The target is the lysozyme inhibitor LprI N-terminal domain-containing protein from Burkholderiaceae.

Target sequence: MERQIKNKAELRAMIRAEQQKWMECNGACFGDVCWQAPDAGGCNWDLSTMEGGDSAACLEKIRPFTTALREQYNIPNEGK

Starting nanobody, numbered sequentially along the chain: QVQLQESGGGLVQAGGSLRLSCAASGRTFSVYDVGWFRQAPGKEREFVATIGSSDGSTYYTDSVKGRFTISRDNAKNTVYLQMNSLKPDDTAVYYCAAGVGLPFDYSKANEYRYWGQGTQVTVSS

Predicted complex (target, then binder):
Amino acid sequence: MERQIKNKAELRAMIRAEQQKWMECNGACFGDVCWQAPDAGGCNWDLSTMEGGDSAACLEKIRPFTTALREQYNIPNEGK
Amino acid sequence: QVQLQESGGGLVQAGGSLRLSCAASGRTFSVYDVGWFRQAPGKEREFVATIGSSDGSTYYTDSVKGRFTISRDNAKNTVYLQMNSLKPDDTAVYYCAAGVGLPFDYSKANEYRYWGQGTQVTVSS
């Protein structure tokens, strides 16, 4: 089944809402959802670098959610 | 990926009850929003109920409110649909479906990525 399409702003908002569930994410912030050439699994986006707080702990807590998002959604191509 | 399997369907008299189960295997089940849809012969698949992953919010189509209850047990990777006061109009194949980031329109089948094979529910008069 092909991935559904969501824009970067929608995905960004979903991921930031997930961060709010976890104390480990206090003070941690990623910049954006970034386009990439489709990876081996076919996903054409990933998170930019996360900074602040305990970013490693935050990323670990949200990873099940971001993995599921990357399995379900792609973003529109950015004119490559 | 997640694989879904429904069970608990069968034949029941009007006014009776059934509990459907949707068992999941694969990745972490707790991140998925899980819904039930149903399809009667010759009709399009219609929304029945959904339970969200975030806060456990539940949503129901109007025709089942007060009669059906959706619940989840993340330790067992299972979602349940308790169906009470069943009516002949509830006769259908019931499908469970899963997606992430519960869509604004949780009633649309195309917002769910993973689907079970379905279980038949038949309500006799």

Every structure and outcome here is a computed prediction, with nothing measured in a lab.

## Variant 1: R27H, G101F, R113H

Problem: The binder's R27, in CDR1, forms a salt bridge with target E71. In CDR3, G101 grazes target M14 and Y73, while R113 hydrogen-bonds to the backbone of M1, E2 and E71 and packs against M1 and Q72. How do R27H, G101F and R113H fare against the starting design, our first incumbent?

Solution: The variant ranks worse and has no reliable pose. Lost arginine contacts or added bulk at 101 could be responsible.

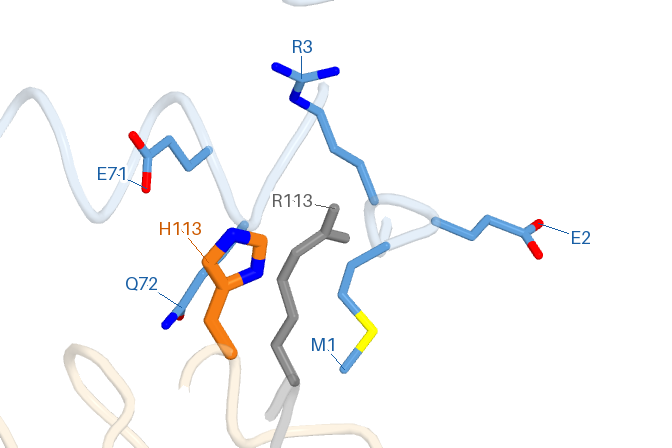
R113H near target M1, E2, E71 and Q72, with the old side chain gray, the new one orange and target residues blue. Throughout, dashed lines are the polar contacts of just the one model drawn; the text follows the consensus of the predictions, so the two can differ.

## Variant 2: N110E

Problem: N110, in the binder's CDR3, makes a backbone hydrogen bond to target Q4. What does N110E do?

Solution: The ranking is about level, and the incumbent stays. E110 keeps the bond, which plausibly depends little on the side chain.

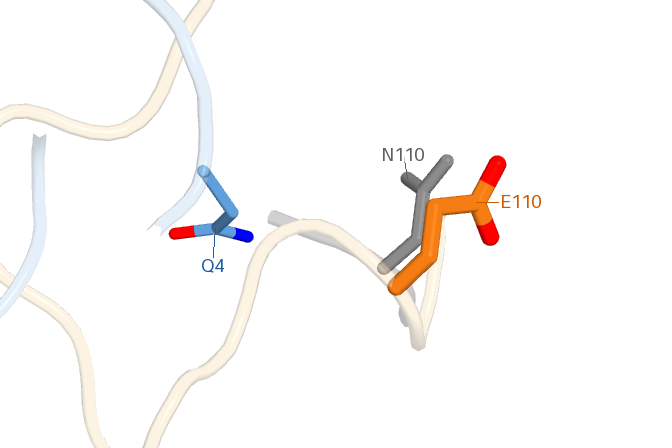
N110E beside target Q4.

## Variant 3: G101Y

Problem: Binder G101 only brushes target M14 and Y73. What happens with G101Y alone?

Solution: It ranks worse, with no dependable pose. The loop may need glycine's small size or backbone flexibility.

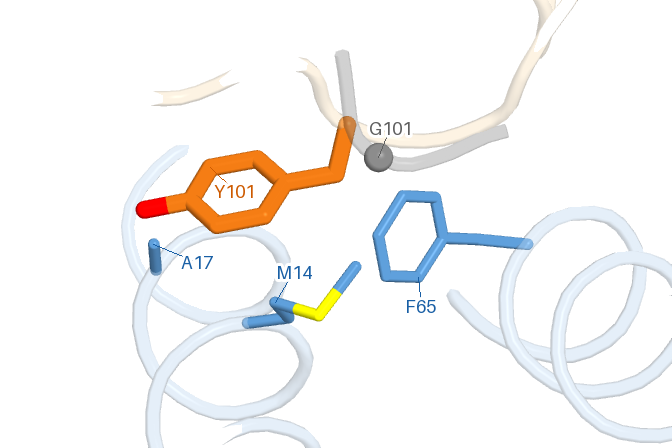
G101Y near target M14, A17 and F65.

## Variant 4: G99T, L102V

Problem: In the binder's CDR3, G99 grazes target Q72 and L102 has no lasting contact. How do G99T and L102V compare?

Solution: This pair ranks better and becomes the incumbent. T99 hydrogen-bonds to Q72, while V102 still has no stable partner. Binder R113 gains packing against Q4, but hydrogen bonds vanish from binder E111 to Q72 and from R113 and Y114 to target E71. Threonine's new bond may explain the gain, though neither swap is tested alone.

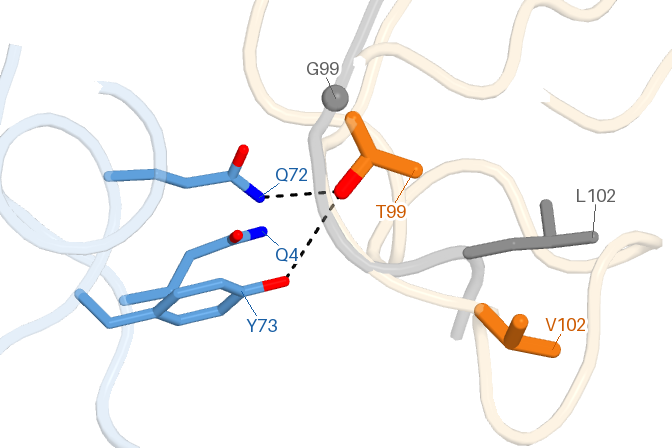
G99T and L102V with target Q4, Q72 and Y73.

## Variant 5: T99N, G101N

Problem: Binder T99 bonds to target Q72, and G101 now skims M14 and F65. What follows from T99N and G101N?

Solution: The variant ranks worse, and its placement is uncertain. Asparagine might miss threonine's bond, crowd position 101, or both.

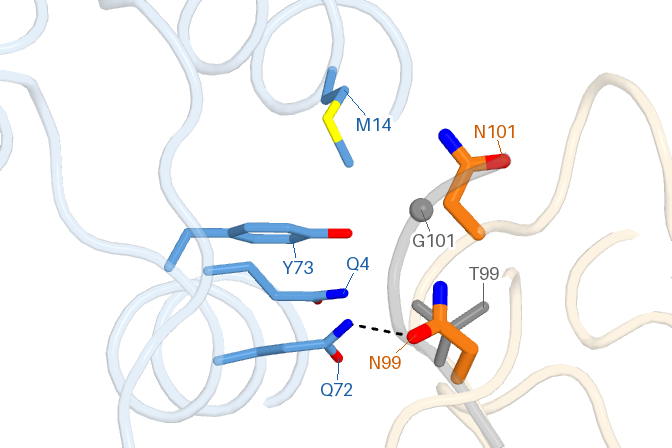
T99N and G101N with target Q4, M14, Q72 and Y73.

## Variant 6: S54P, V100T, R113K

Problem: The binder's S54, in CDR2, hydrogen-bonds to target K21. V100, in CDR3, packs against target F65, A68, L69, Q72 and Y73, with backbone bonds to the last two. R113 meets M1, E2, Q4 and Q72. Where do S54P, V100T and R113K land?

Solution: They rank far worse, without a trustworthy pose. Each is suspect: proline removes a hydroxyl, threonine brings one to a largely nonpolar patch, and lysine offers fewer hydrogen bonds than arginine.

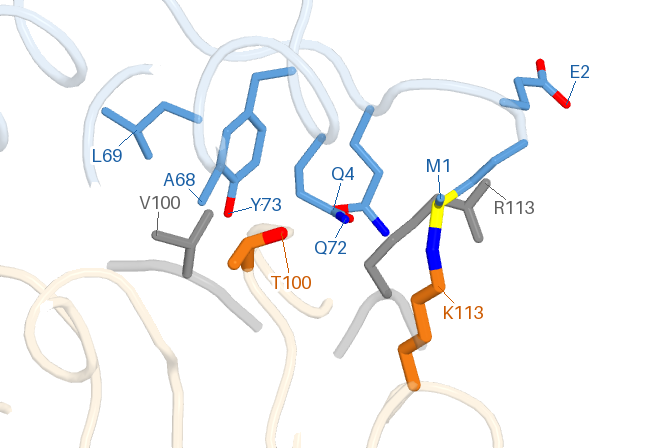
V100T and R113K with target M1, E2, A68, L69 and Q72.

## Variant 7: G101T, Y112F, R113E

Problem: In the binder's CDR3, G101 skims target M14 and F65, Y112 skims Q4, and R113 bonds to the M1 and E2 backbone. What about G101T, Y112F and R113E?

Solution: The ranking is far worse, and no clear pose emerges. Glutamate cannot donate arginine's hydrogen bonds and may be repelled by target E2, but the other swaps could contribute.

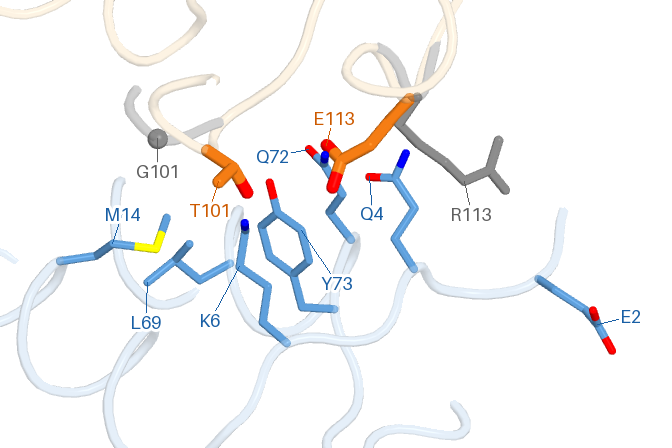
R113E and G101T, overlaid on the incumbent's pose, near target E2, Q4, M14 and Q72.

## Variant 8: V31I, V100D

Problem: Binder V31, in CDR1, rests against target P64 and F65, and V100 covers the neighboring patch around A68 and L69. How do V31I and V100D perform?

Solution: Together they rank far worse, leaving the pose unresolved. Burying aspartate's charge among nonpolar residues is the likelier cost, although isoleucine is never tested separately.

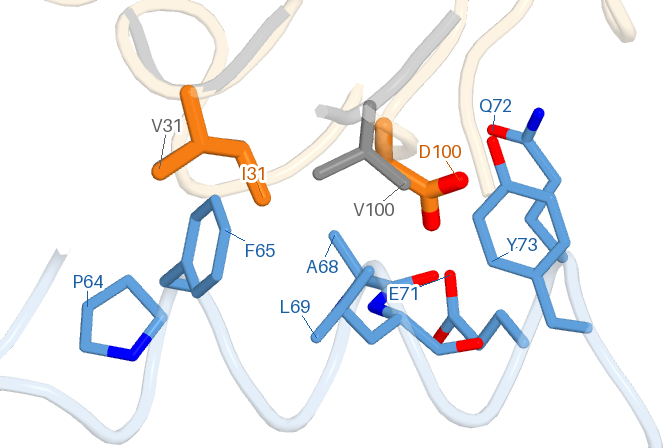
V100D and V31I, overlaid on the incumbent's pose, near target P64, F65, A68 and L69.

## Variant 9: Y32V, G101S

Problem: Binder Y32, in CDR1, lies against target A68, while G101 brushes M14 and F65. What comes of Y32V and G101S?

Solution: This variant ranks far worse and cannot be placed reliably. Valine may fall short of A68, and even serine may disturb the loop at 101.

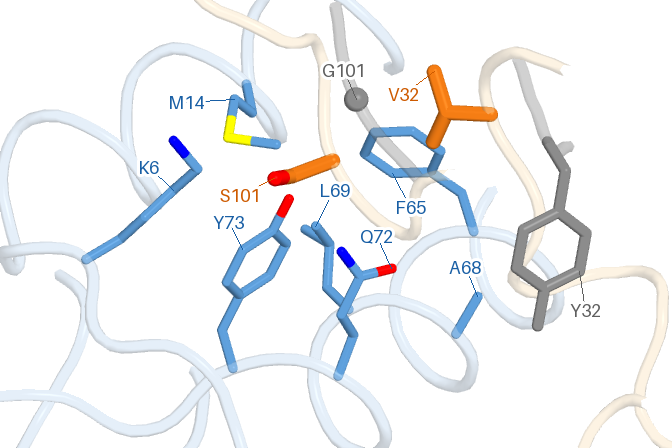
Y32V and G101S, overlaid on the incumbent's pose, near target M14, F65 and A68.

## Variant 10: T99Q, E111S

Problem: Binder T99 bonds to target Q72, and E111, also in CDR3, just reaches Q4 and Q72. How do T99Q and E111S rank?

Solution: Far worse, with no convincing pose. Glutamine may be too long for threonine's bond, or the lost charge at 111 may matter.

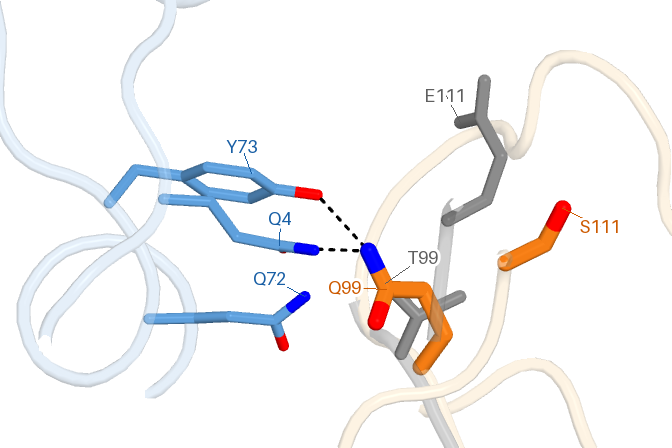
T99Q and E111S with target Q4, Q72 and Y73.

## Variant 11: R27P, D33N, R113F

Problem: Binder R27 pairs with target E71, and D33, also in CDR1, has no lasting contact. R113 bonds to the M1 and E2 backbone and packs against M1, Q4 and Q72. What do R27P, D33N and R113F bring?

Solution: The trio ranks better and takes over as incumbent. Neither P27 nor N33 holds a contact, so the salt bridge is dispensable in this combination. F113 lies against target M1, E2, R3, Q4 and Q72. Its broad ring may outweigh the lost polar bonds, though the three swaps share the credit.

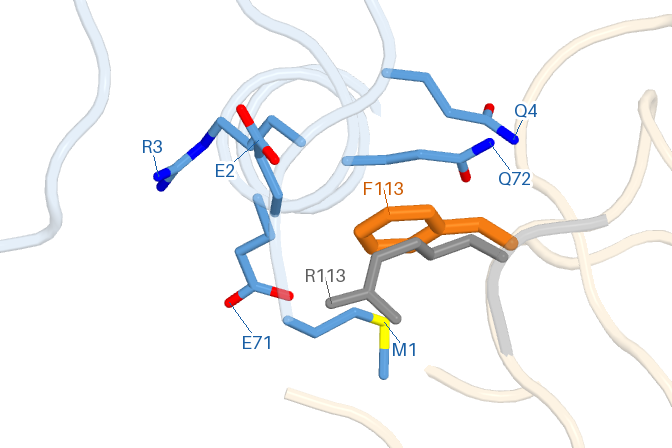
R113F with target M1, E2, R3, Q4 and Q72.

## Variant 12: V100L

Problem: Binder V100 nestles against target F65, A68, L69 and Q72, with backbone bonds to Q72 and Y73. What does V100L change?

Solution: It ranks far worse, and the pose becomes uncertain. Leucine is also nonpolar, so its extra length and different branching probably spoil a snug fit.

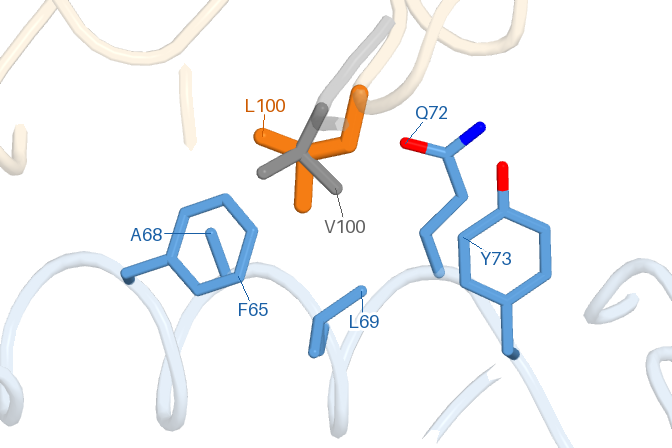
V100L with target F65, A68, L69, Q72 and Y73.

## Variant 13: V100Y, F113L, Y114H

Problem: In the binder's CDR3, V100 occupies the patch around target L69, F113 covers M1 through Q4 plus Q72, and Y114 leans on M1. How do V100Y, F113L and Y114H fare?

Solution: They rank far worse and yield no dependable pose. Tyrosine may overfill valine's site, while the other swaps may weaken packing at the target's N-terminus.

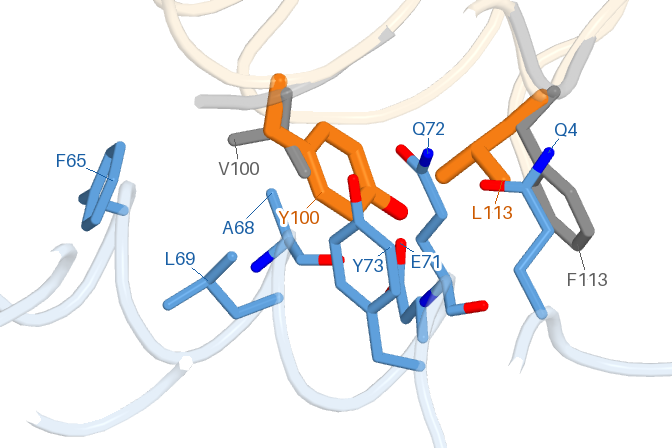
V100Y and F113L, overlaid on the incumbent's pose, near target Q4, F65, L69 and Q72.

## Variant 14: T99D

Problem: Binder T99 hydrogen-bonds to target Q72. Where does T99D stand?

Solution: This single swap ranks far worse, with no reliable placement. Aspartate adds charge and lacks threonine's hydroxyl and branched shape, any of which could matter.

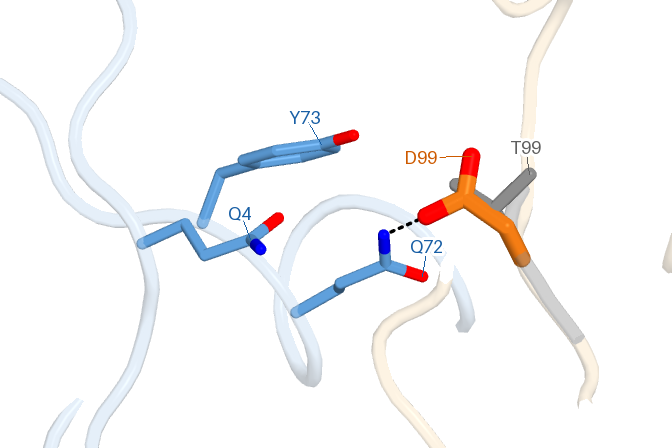
T99D with target Q4, Q72 and Y73.

## Variant 15: F113M

Problem: Binder F113 spreads across target M1, E2, R3, Q4 and Q72. What is the effect of F113M?

Solution: The result ranks far worse and lacks a clear pose. A flexible nonpolar chain apparently cannot stand in for the flat ring.

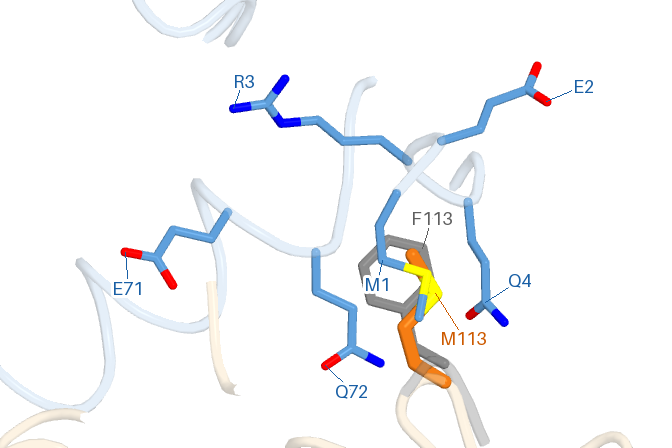
F113M with target M1, E2, R3, Q4 and Q72.

## Variant 16: F113G

Problem: With binder F113 still against the target's N-terminus and Q72, how does F113G compare?

Solution: It ranks far worse, and no pose is trustworthy. Removing the side chain presumably forfeits that packing and loosens the loop.

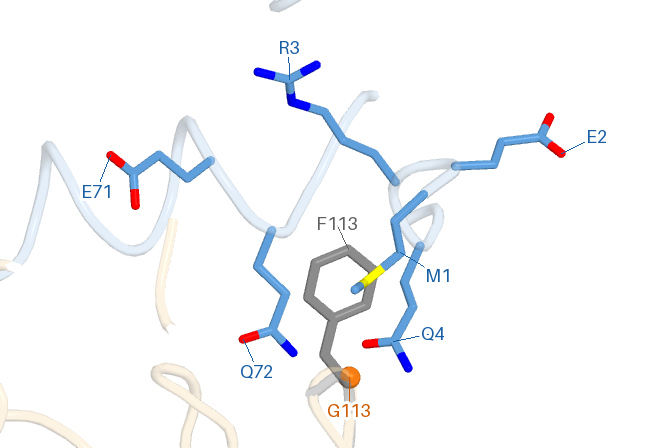
F113G, overlaid on the incumbent's pose, near target M1, E2, R3, Q4 and Q72.

## Variant 17: E111D

Problem: Binder E111 makes only glancing contact with target Q4 and Q72. What does E111D do?

Solution: It ranks far better and becomes the incumbent. D111 touches the same residues just as lightly, so the contacts do not explain the gain. The shorter acid might help shape CDR3.

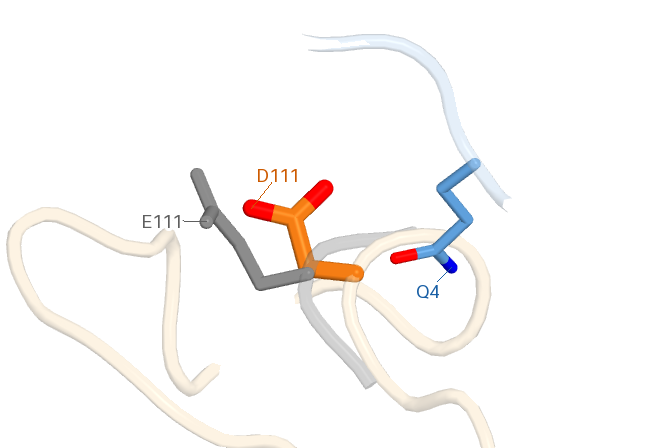
E111D beside target Q4.

## Variant 18: V100T, V102L, F113H

Problem: Binder V100 sits against target F65, A68, L69 and Q72, V102 now grazes M14, and F113 covers the N-terminus. What happens with V100T, V102L and F113H?

Solution: The combination ranks far worse, its pose unresolved. Added polarity at two packing positions is a plausible cause, though leucine's share is unknown.

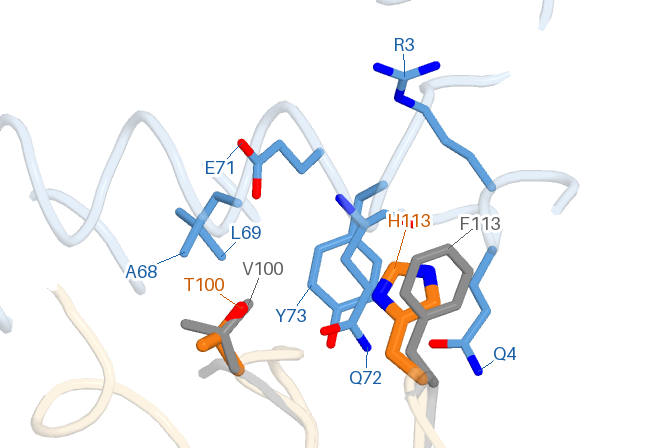
V100T and F113H, overlaid on the incumbent's pose, near target R3, Q4, L69 and Q72.

## Variant 19: Y32P

Problem: Binder Y32 rests on target A68. How does Y32P fare?

Solution: It ranks far worse, without a reliable pose. Proline removes the aromatic ring and may also distort CDR1.

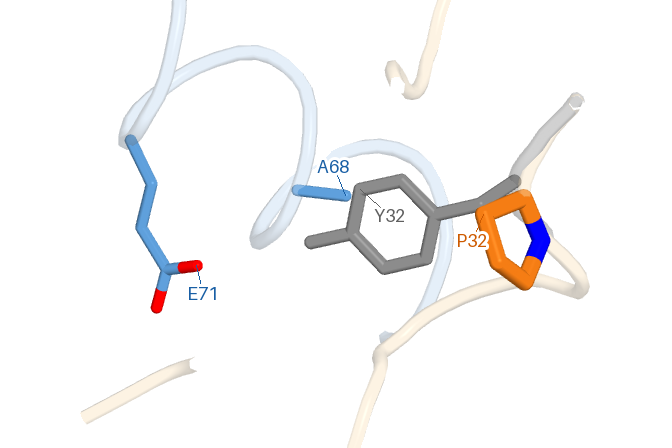
Y32P, overlaid on the incumbent's pose, near target A68 and E71.

## What the predictions favor

The best design is variant 17, carrying R27P, D33N, G99T, L102V, E111D and R113F. It ranks far better than the start, and its interface is predicted with moderate confidence.

Final sequence: QVQLQESGGGLVQAGGSLRLSCAASGPTFSVYNVGWFRQAPGKEREFVATIGSSDGSTYYTDSVKGRFTISRDNAKNTVYLQMNSLKPDDTAVYYCAATVGVPFDYSKANDYFYWGQGTQVTVSS

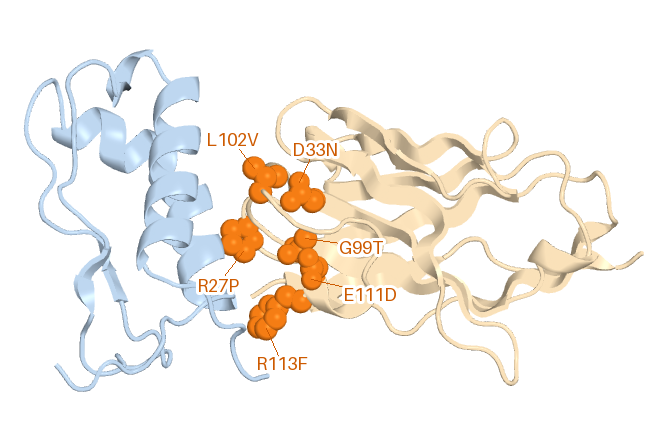
The final complex, with the target pale blue, the binder pale orange and side chains changed from the start as orange spheres.

The predictions favor a binder that grips two parts of the target. At the helical patch of F65, A68, L69 and Q72, they favor compact, nonpolar valine at binder position 100, flanked by threonine at 99 for a hydrogen bond to Q72 and by glycine at 101. At the target's N-terminus, they favor the flat ring of phenylalanine at 113. Tyrosine at 32 is preferred against A68, and aspartate beats glutamate at 111 for reasons the contacts leave open.

Binder T28 and V31 add packing around target P64, S54 bonds to K21, and Y114 rests on M1, though none is tested alone. Backbone bonds join binder Q1 to target E71 and N110 to Q4, and position 110 tolerates glutamate.

The predictions argue against leucine at 100, aspartate at 99, tyrosine at 101, methionine or glycine at 113, and proline at 32. Polar or aromatic residues at 100 and other replacements at 99 and 101 also look unfavorable, though they appear only alongside other swaps.